The starting design is a 124-residue nanobody that has no clearly defined position on its target, the archaeal UPF0235 protein GKB99_04750.

Target sequence: MKVINVRVVTNAKKNDISEEMGQIKVHLKAQAVGGKANKALIELLAKFFNVKKSDVKIIRGERSREKTIEVDIGDDYTANAEKARTYRPDSKL

Starting nanobody: QVQLQESGGGLVQAGGSLRLSCTVSGRTSSRGALGWFRQAAGKGREFVAAMRLRNGNTYHTDSVKGRFTISKDSAKNTMYLQMNSLKPEDTAVYYCAHSPVYGSPGLIALYDNWGQGTQVTVSS

Co-folded model of the target and the binder:
């Protein structure tokens, strides 16, 4: 299990993940309405961590810009290929 | 648990070279990264270089690109940072760290395990 704290900014130009002063900042194109932002956040983090959407849970701050996220990454000792420029998942890989 | 111990720091004149070592004990995640970070006095900790463990791909921050090389000796469970053409602005405490996850190798919050740090001082 990995627990991270994120600050979410909605209605952004792009989906991305960055870090400011040791805090993970997430920009989402989605609007903060009808749970759309939370759904987009879970999808983005699942891609970022390379896990299923069901492995990503908002455990605190569901209605706040400041959220606590739990990610089930499991133990994995097997190496293989990777592609990772996930700070801008809408860009070319 | 993953434990990390840096060594190889010291005082060096500008233009000189130094090799840092990071001895890694415990099991690392194949989906993760090993990284080098540094912290100058009065500043925040910043990314220097990292290696993705899955494929050995390396990443360097722009200010050290071409001067610093990250490498690993798996037989010795040791990661290295070869620092060439050192400048006074490279003066900092250097840390090695392990992240168990995919993601940008420069995101400090992803790194769960940290060494105690080794001081590098570059004199004019």
């Amino acid at each position: 299990m990995k627990v991270i704290n994120v600050r979410v900014v909605t209605n952004a130009k792009k989906n991305d993940i960055s870090e400011e002063m040791g805090q993970i900042k997430v920009h989402l194109k989605a609007q903060a309405v009808g749970g759309k932002a939370n759904k987009a956040l879970i999808e983005l983090l699942a891609k970022f961590f390379n896990v299923k959407k069901s492995d990503v849970k908002i455990i605190r701050g569901e209605r706040s810009r400041e959220k606590t996220i739990e990610v089930d990454i499991g133990d994995d000792y097997t190496a293989n290929a990777e592609k990772a420029r996930t700070y801008r998942p809408d860009s070319k890989l | 648990q993953v434990q990390l111990q840096e060594s190889g720091g010291g005082l060096v004149q500008a233009g000189g070279s130094l090799r840092l070592s990071c001895t890694v004990s415990g099991r690392t995640s194949s989906r993760g990264a090993l990284g080098w970070f540094r912290q100058a006095a009065g500043k925040g900790r910043e990314f220097v270089a990292a290696m993705r463990l899955r494929n050995g791909n390396t990443y360097h921050t722009d200010s050290v690109k071409g001067r610093f090389t990250i490498s690993k000796d798996s037989a010795k469970n040791t990661m290295y940072l070869q620092m060439n053409s050192l400048k006074p602005e490279d003066t900092a405490v250097y840390y090695c760290a392990h992240s168990p996850v995919y993601g940008s190798p420069g995101l400090i919050a992803l790194y769960d395990n940290w060494g105690q740090g080794t001081q590098v001082t570059v004199s004019s």

Every structure and effect on binding here is a computational prediction, not a measurement. Numbering runs sequentially along each chain, without an antibody scheme. All substitutions are in the nanobody, and each variant is built from and compared with the reference, the best design so far.

Q: Would Gly103 to Pro, in CDR3, make the nanobody bind any differently?

A: No, predicted binding is essentially the same. Neither version settles on the target, so there are no contacts to compare, and Gly103 stays.

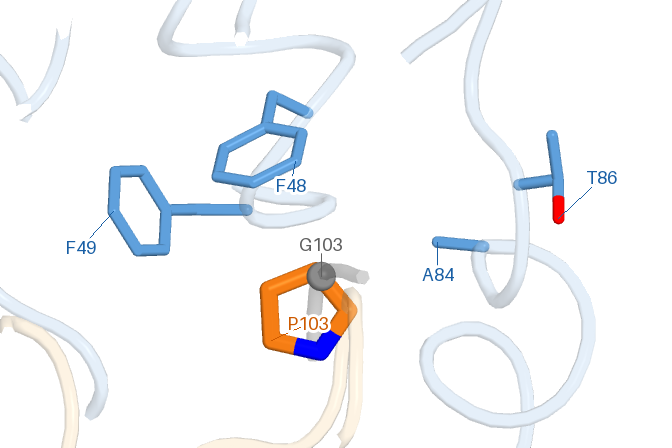
Gly103 to Pro, with the old residue gray, the new one orange, and target Phe48, Phe49, Ala84 and Thr86 blue. In every panel, a dashed line is a polar contact in that particular model; the discussion ignores those that don't recur across predictions.

Q: Does Gly106 to Ser, also in CDR3, make the association less stable?

A: No, it is predicted to become more stable. The nanobody now takes a defined position, with Ser106 against target Leu93. Serine is less flexible than glycine and may steady the loop. This variant becomes the reference.

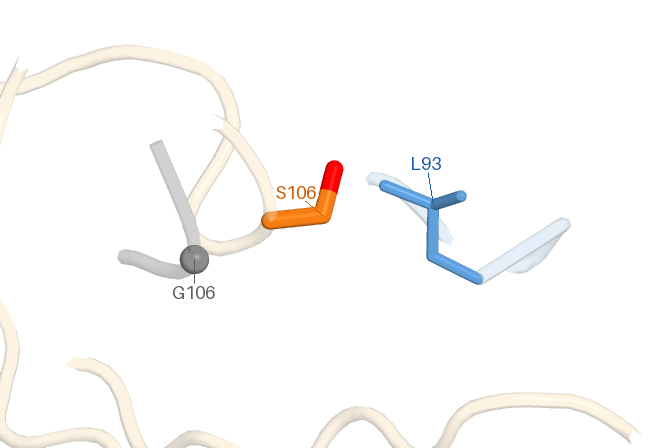
Gly106 to Ser, with target Leu93.

Q: Is Leu34 to Val in CDR1, together with Ser104 to Asp in CDR3, an improvement?

A: Yes, predicted binding improves, and both substitutions carry forward. The nanobody shifts, but position 34 still has no consistent target contact, and position 104 still rests on target Phe48. These contacts don't explain the gain, and neither substitution can be credited alone.

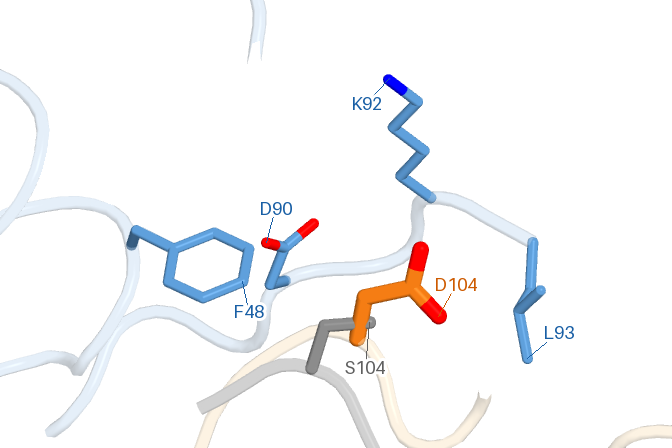
Ser104 to Asp, with target Phe48, Asp90, Lys92 and Leu93.

Q: Is complex formation favored or disfavored by Tyr59 to Lys in CDR2 plus Leu107 to Gly in CDR3?

A: Strongly disfavored in the prediction, and the nanobody loses its defined position. Tyr59 has no regular contact in the reference, whereas Leu107 lies against target Glu19. Removing leucine's side chain is a plausible cause, though the two changes aren't separated.

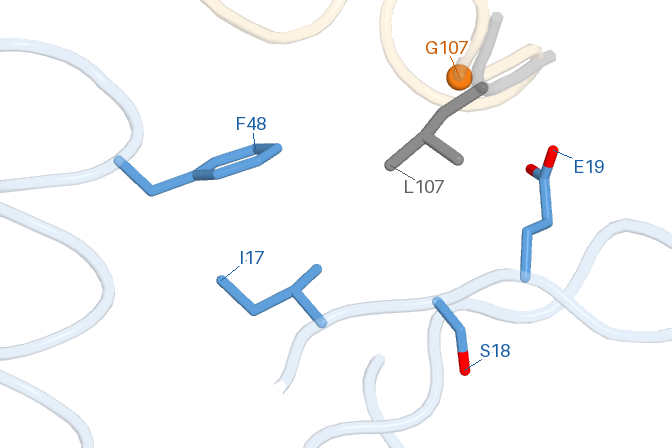
Leu107 to Gly, overlaid on the earlier pose, with target Ile17, Ser18, Glu19 and Phe48.

Q: Is binding enhanced by Pro100 to Tyr in CDR3?

A: No, predicted binding is diminished. Either residue meets target Ile73, but the nanobody moves. Its Leu107 gains target Ile24, and a backbone hydrogen bond to target Lys2 passes from Ala109 to Leu110. Meanwhile its Tyr102 loses target Phe49 and Asn50. Proline may hold the loop in a better shape, and it stays.

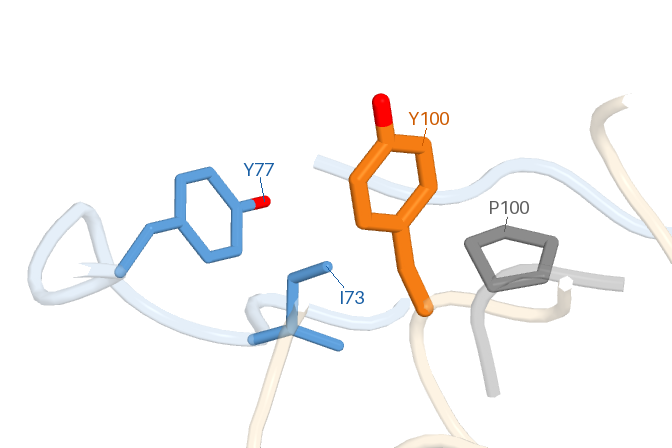
Pro100 to Tyr, with target Ile73 and Tyr77.

Q: Would Leu107 to Phe change how the nanobody binds?

A: Yes, it is predicted to bind far more strongly. Where leucine meets only target Glu19, phenylalanine spans target Ile17, Ser18, Glu19, Ile24 and Phe48. Its broad, nonpolar ring seems to fill this largely hydrophobic patch. Nanobody Gly103 also gains a backbone-to-backbone hydrogen bond with target Phe48, and nanobody Ile108 settles against target Glu19. This is the new reference.

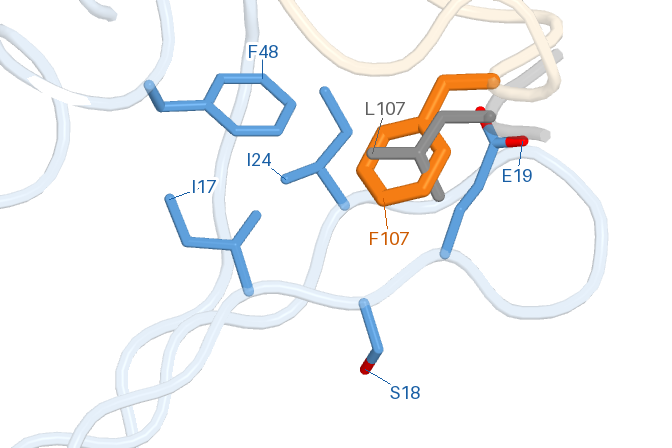
Leu107 to Phe, with target Ile17, Ser18, Glu19, Ile24 and Phe48.

Q: Does Phe107 to Ile destabilize the association?

A: Yes, the modelled association is much less stable. Isoleucine keeps target Glu19, Ile24 and Phe48 but loses Ile17 and Ser18, and nanobody Gly103 gives up its hydrogen bond. Being hydrophobic is apparently not enough without the ring's reach and shape.

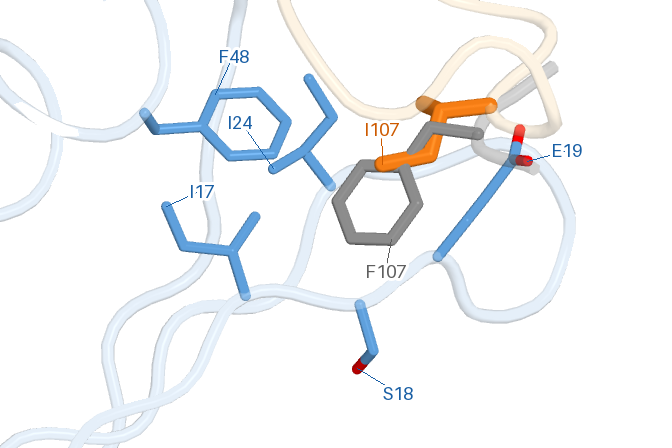
Phe107 to Ile, with target Ile17, Ser18, Glu19, Ile24 and Phe48.

Q: Does Ser106 to Pro represent an improvement?

A: No, it is a large predicted regression. Serine only grazes target Glu19, and proline has no lasting contact, but the nanobody repositions. Its Ser29 hydrogen-bonds to the backbone of target Ile73, while its Arg31 meets target Val51 and forms a salt bridge with target Asp55. In exchange, its Val101 loses target Ile73 and its Tyr102 loses target Phe49 and Asn50. Proline's constrained backbone may distort CDR3 at a cost the new contacts cannot repay.

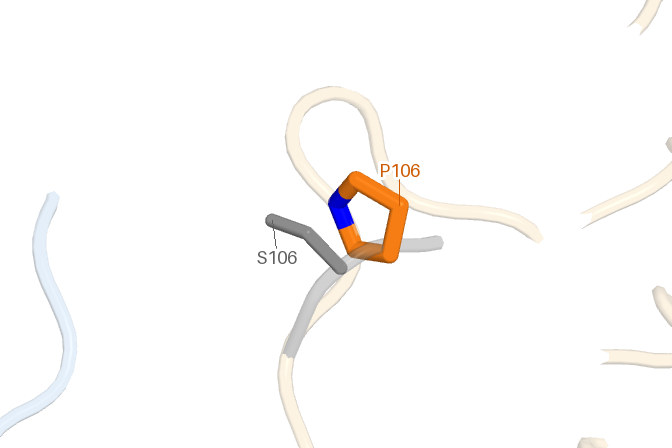
Ser106 to Pro, with the old nanobody overlaid on the new pose.

Q: Do Asp104 to Leu and Phe107 to His together favor or disfavor the complex?

A: They are predicted to disfavor it heavily, leaving no reliable placement. Both original residues touch target Phe48. Histidine's smaller, more polar ring may suit the hydrophobic patch poorly, though Leu104 could contribute.

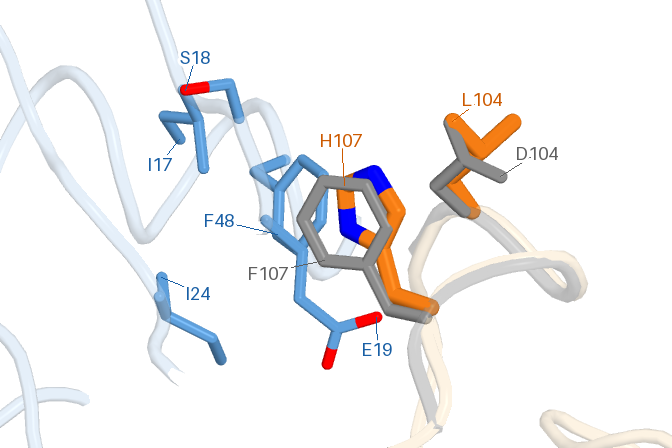
Phe107 to His and Asp104 to Leu, overlaid on the earlier pose, with target Ile17, Ile24 and Phe48.

Q: Is binding enhanced by Arg31 to Tyr in CDR1 combined with Phe107 to Tyr?

A: No, computed binding falls sharply, and no clear pose remains. Arg31 only brushes target Asn50 and Val51, so suspicion falls on position 107, where an added hydroxyl might crowd the patch or lack a hydrogen-bond partner. The pairing leaves that unproven.

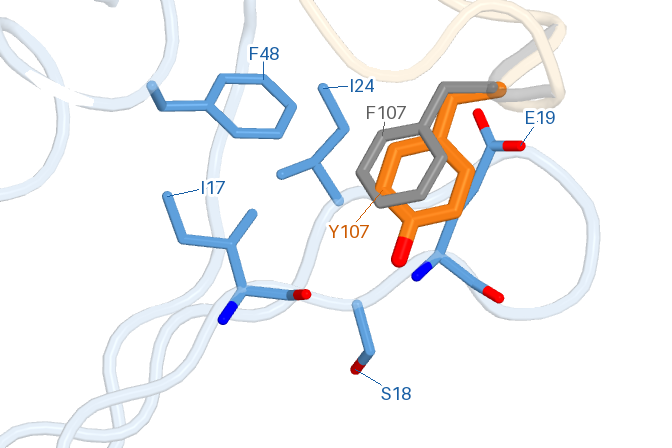
Phe107 to Tyr, overlaid on the earlier pose, with target Ile17, Glu19, Ile24 and Phe48.

Q: Would Thr28 to His, in CDR1, make any difference to binding?

A: No, essentially none is predicted. Threonine has no consistent contact, while histidine just reaches target Asp75. The nanobody shifts and its Arg31 hydrogen-bonds to the backbone of target Ile73, but these additions seem to count for little. Thr28 stays.

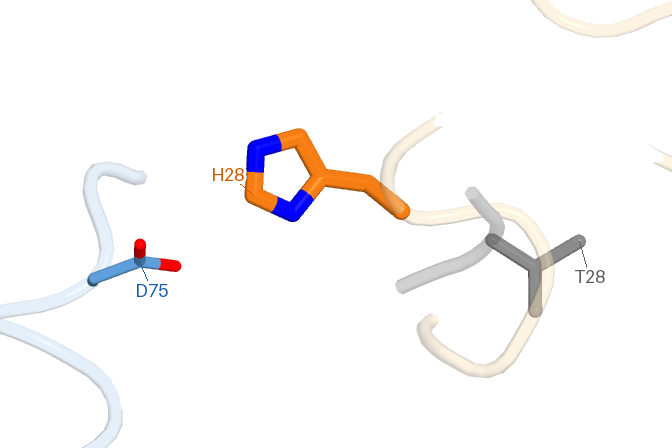
Thr28 to His, with target Asp75 and the old nanobody overlaid on the new pose.

Q: Does Gly103 to Arg with Phe107 to Gln make the association less stable?

A: Yes, far less stable by prediction, with no settled position. Flexible, polar glutamine is probably a poor stand-in for the ring, and bulky arginine may disturb the backbone hydrogen bond between position 103 and target Phe48. Either could be responsible.

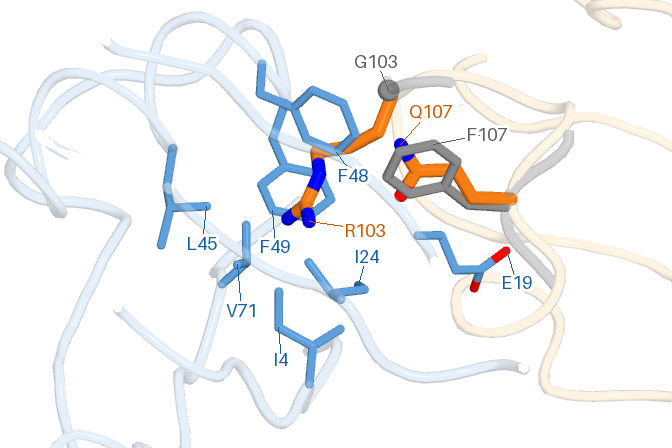
Phe107 to Gln and Gly103 to Arg, overlaid on the earlier pose, with target Glu19, Ile24, Phe48 and Phe49.

Q: Is Arg31 to Asn an improvement?

A: No, predicted binding is neither better nor worse. As the pose shifts, a light touch on target Asn50 and Val51 gives way to one on target Ala81. Arginine's charge appears dispensable here, but the reference is unchanged.

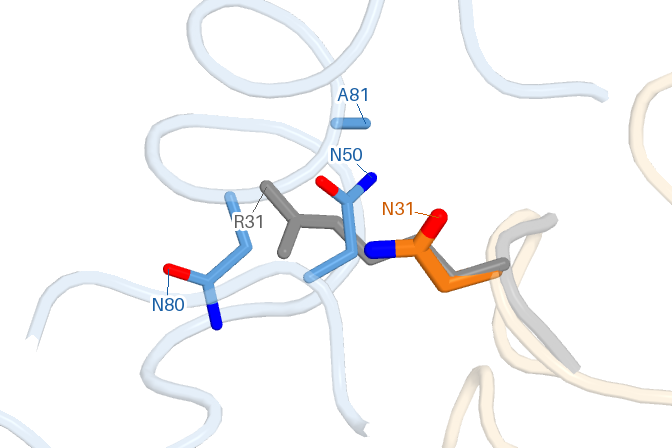
Arg31 to Asn, with target Asn50, Asn80 and Ala81 and the old nanobody overlaid on the new pose.

Q: Is the complex favored or disfavored by Arg31 to Lys plus Tyr111 to Glu in CDR3?

A: Greatly disfavored in the model, which no longer places the nanobody reliably. Lysine keeps the charge at position 31, whereas glutamate replaces an aromatic ring with an acid, making it the likelier cause. Yet Tyr111 only skims target Lys2, so the contacts don't explain so large a loss.

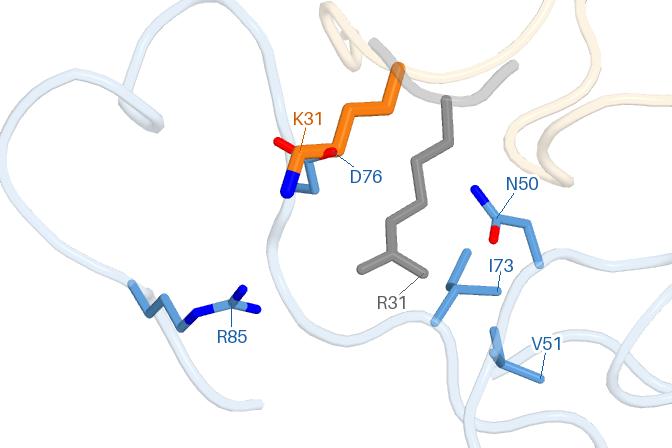
Arg31 to Lys, overlaid on the earlier pose, with target Asn50, Val51 and Ile73.

Q: Does Arg31 to Ser enhance binding?

A: No, predicted binding is essentially unaltered, and the reference stands. The nanobody shifts, trading slight contact with target Asn50 and Val51 for slight contact with target Asp76. Position 31 again looks peripheral.

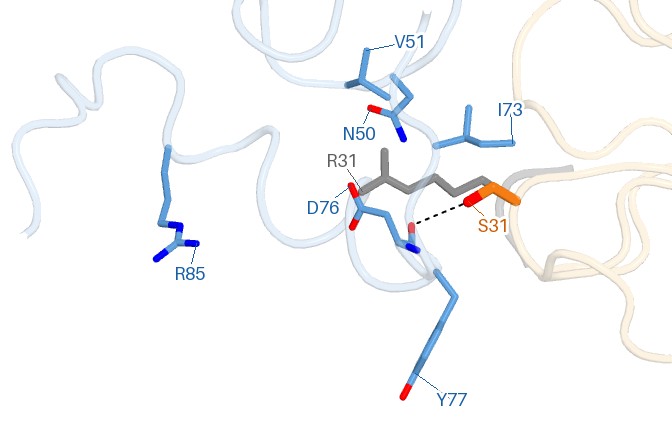
Arg31 to Ser, with target Asn50, Val51 and Asp76.

Q: Would Tyr111 to Asn leave the nanobody binding any differently?

A: Yes, it is expected to bind far more weakly, and its pose becomes uncertain. This single substitution isolates Tyr111 as important despite its faint contact with target Lys2. Its ring may support the fold of CDR3, which would also fit the result with glutamate.

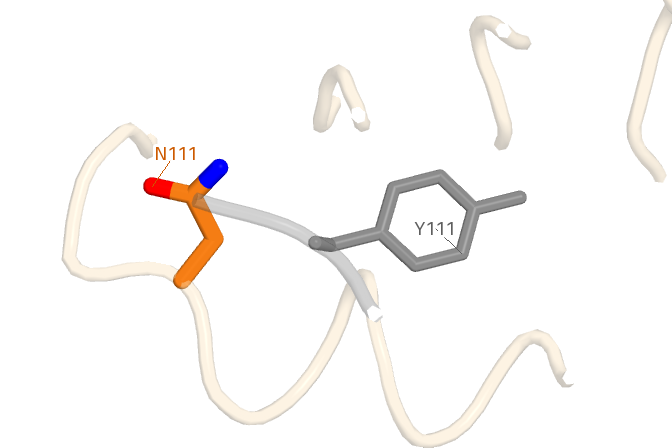
Tyr111 to Asn, overlaid on the earlier pose.

Q: Does Arg31 to Lys with Gly103 to Leu destabilize the association?

A: Yes, predicted stability drops steeply, and no dependable pose remains. Since position 31 tolerates asparagine and serine, Leu103 is the stronger suspect. A bulky side chain there may keep the backbone from approaching target Phe48 to form its hydrogen bond.

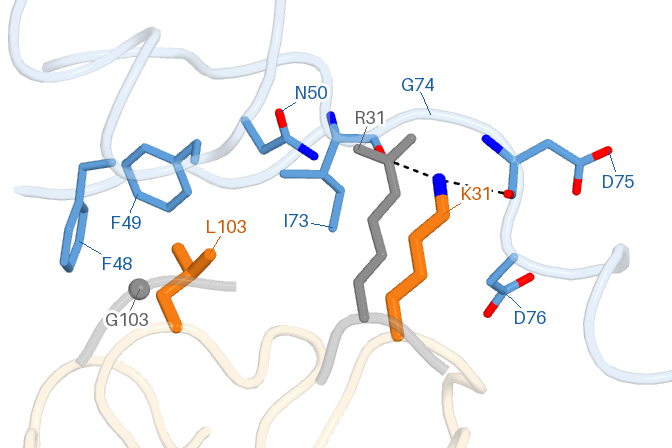
Arg31 to Lys and Gly103 to Leu, with target Phe48, Phe49, Asn50 and Ile73.

Q: Does Asp104 to Tyr improve binding?

A: No, it is predicted to be neither better nor worse. Tyrosine keeps target Phe48 and, in a shifted pose, adds target Tyr87 and Lys92. More contact need not mean better binding, and Asp104 stays.

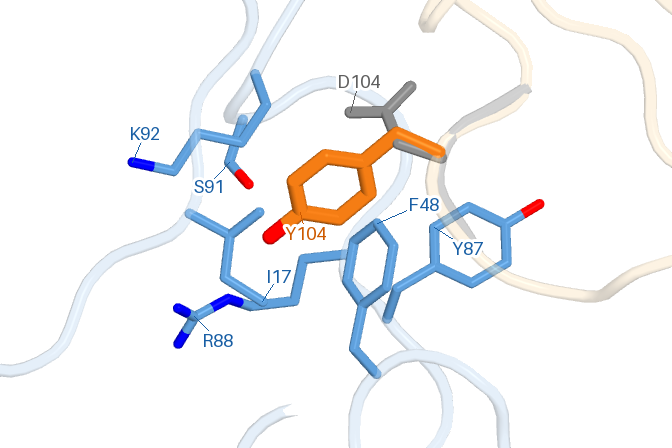
Asp104 to Tyr, with target Phe48, Tyr87 and Lys92 and the old nanobody overlaid on the new pose.

The best design overall carries Leu34 to Val, Ser104 to Asp, Gly106 to Ser and Leu107 to Phe. It has a confidently modelled interface and is predicted to bind far better than the start.

Final nanobody: QVQLQESGGGLVQAGGSLRLSCTVSGRTSSRGAVGWFRQAAGKGREFVAAMRLRNGNTYHTDSVKGRFTISKDSAKNTMYLQMNSLKPEDTAVYYCAHSPVYGDPSFIALYDNWGQGTQVTVSS

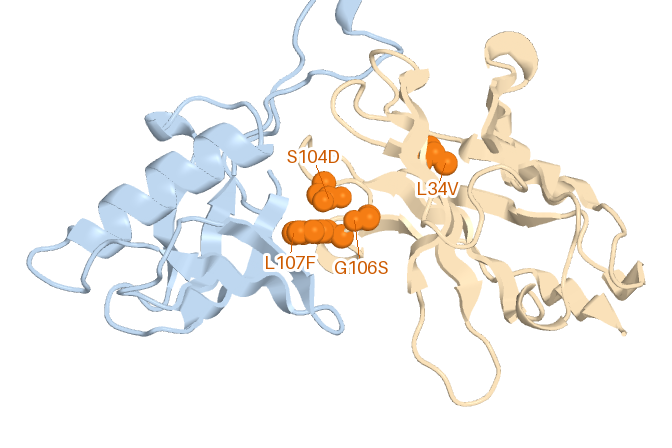
The final complex, with the target pale blue, the nanobody pale orange and the substituted side chains as orange spheres.

Against this target, the predictions favor an interface carried by CDR3. Its anchor is Phe107, a nonpolar ring covering target Ile17, Ser18, Glu19, Ile24 and Phe48. Nanobody Pro100, Val101, Tyr102 and Leu110 extend the hydrophobic packing across target Phe48, Phe49 and Ile73. Backbone hydrogen bonds join nanobody Gly103 to target Phe48, Ile108 to target Glu19, and Ala109 to target Lys2 and Glu19, while nanobody Asp112 supplies an acid for a salt bridge with target Lys2.

The predictions also favor keeping Pro100, Gly103, Ser106 and Tyr111, probably for the loop's shape, and allow some freedom at positions 28, 31 and 104. They argue against tyrosine at 100, proline at 106, leucine or isoleucine at 107, and a small polar residue at 111. Bulky residues at 103 and glycine or polar residues at 107 also look best avoided, though that evidence comes only from paired substitutions.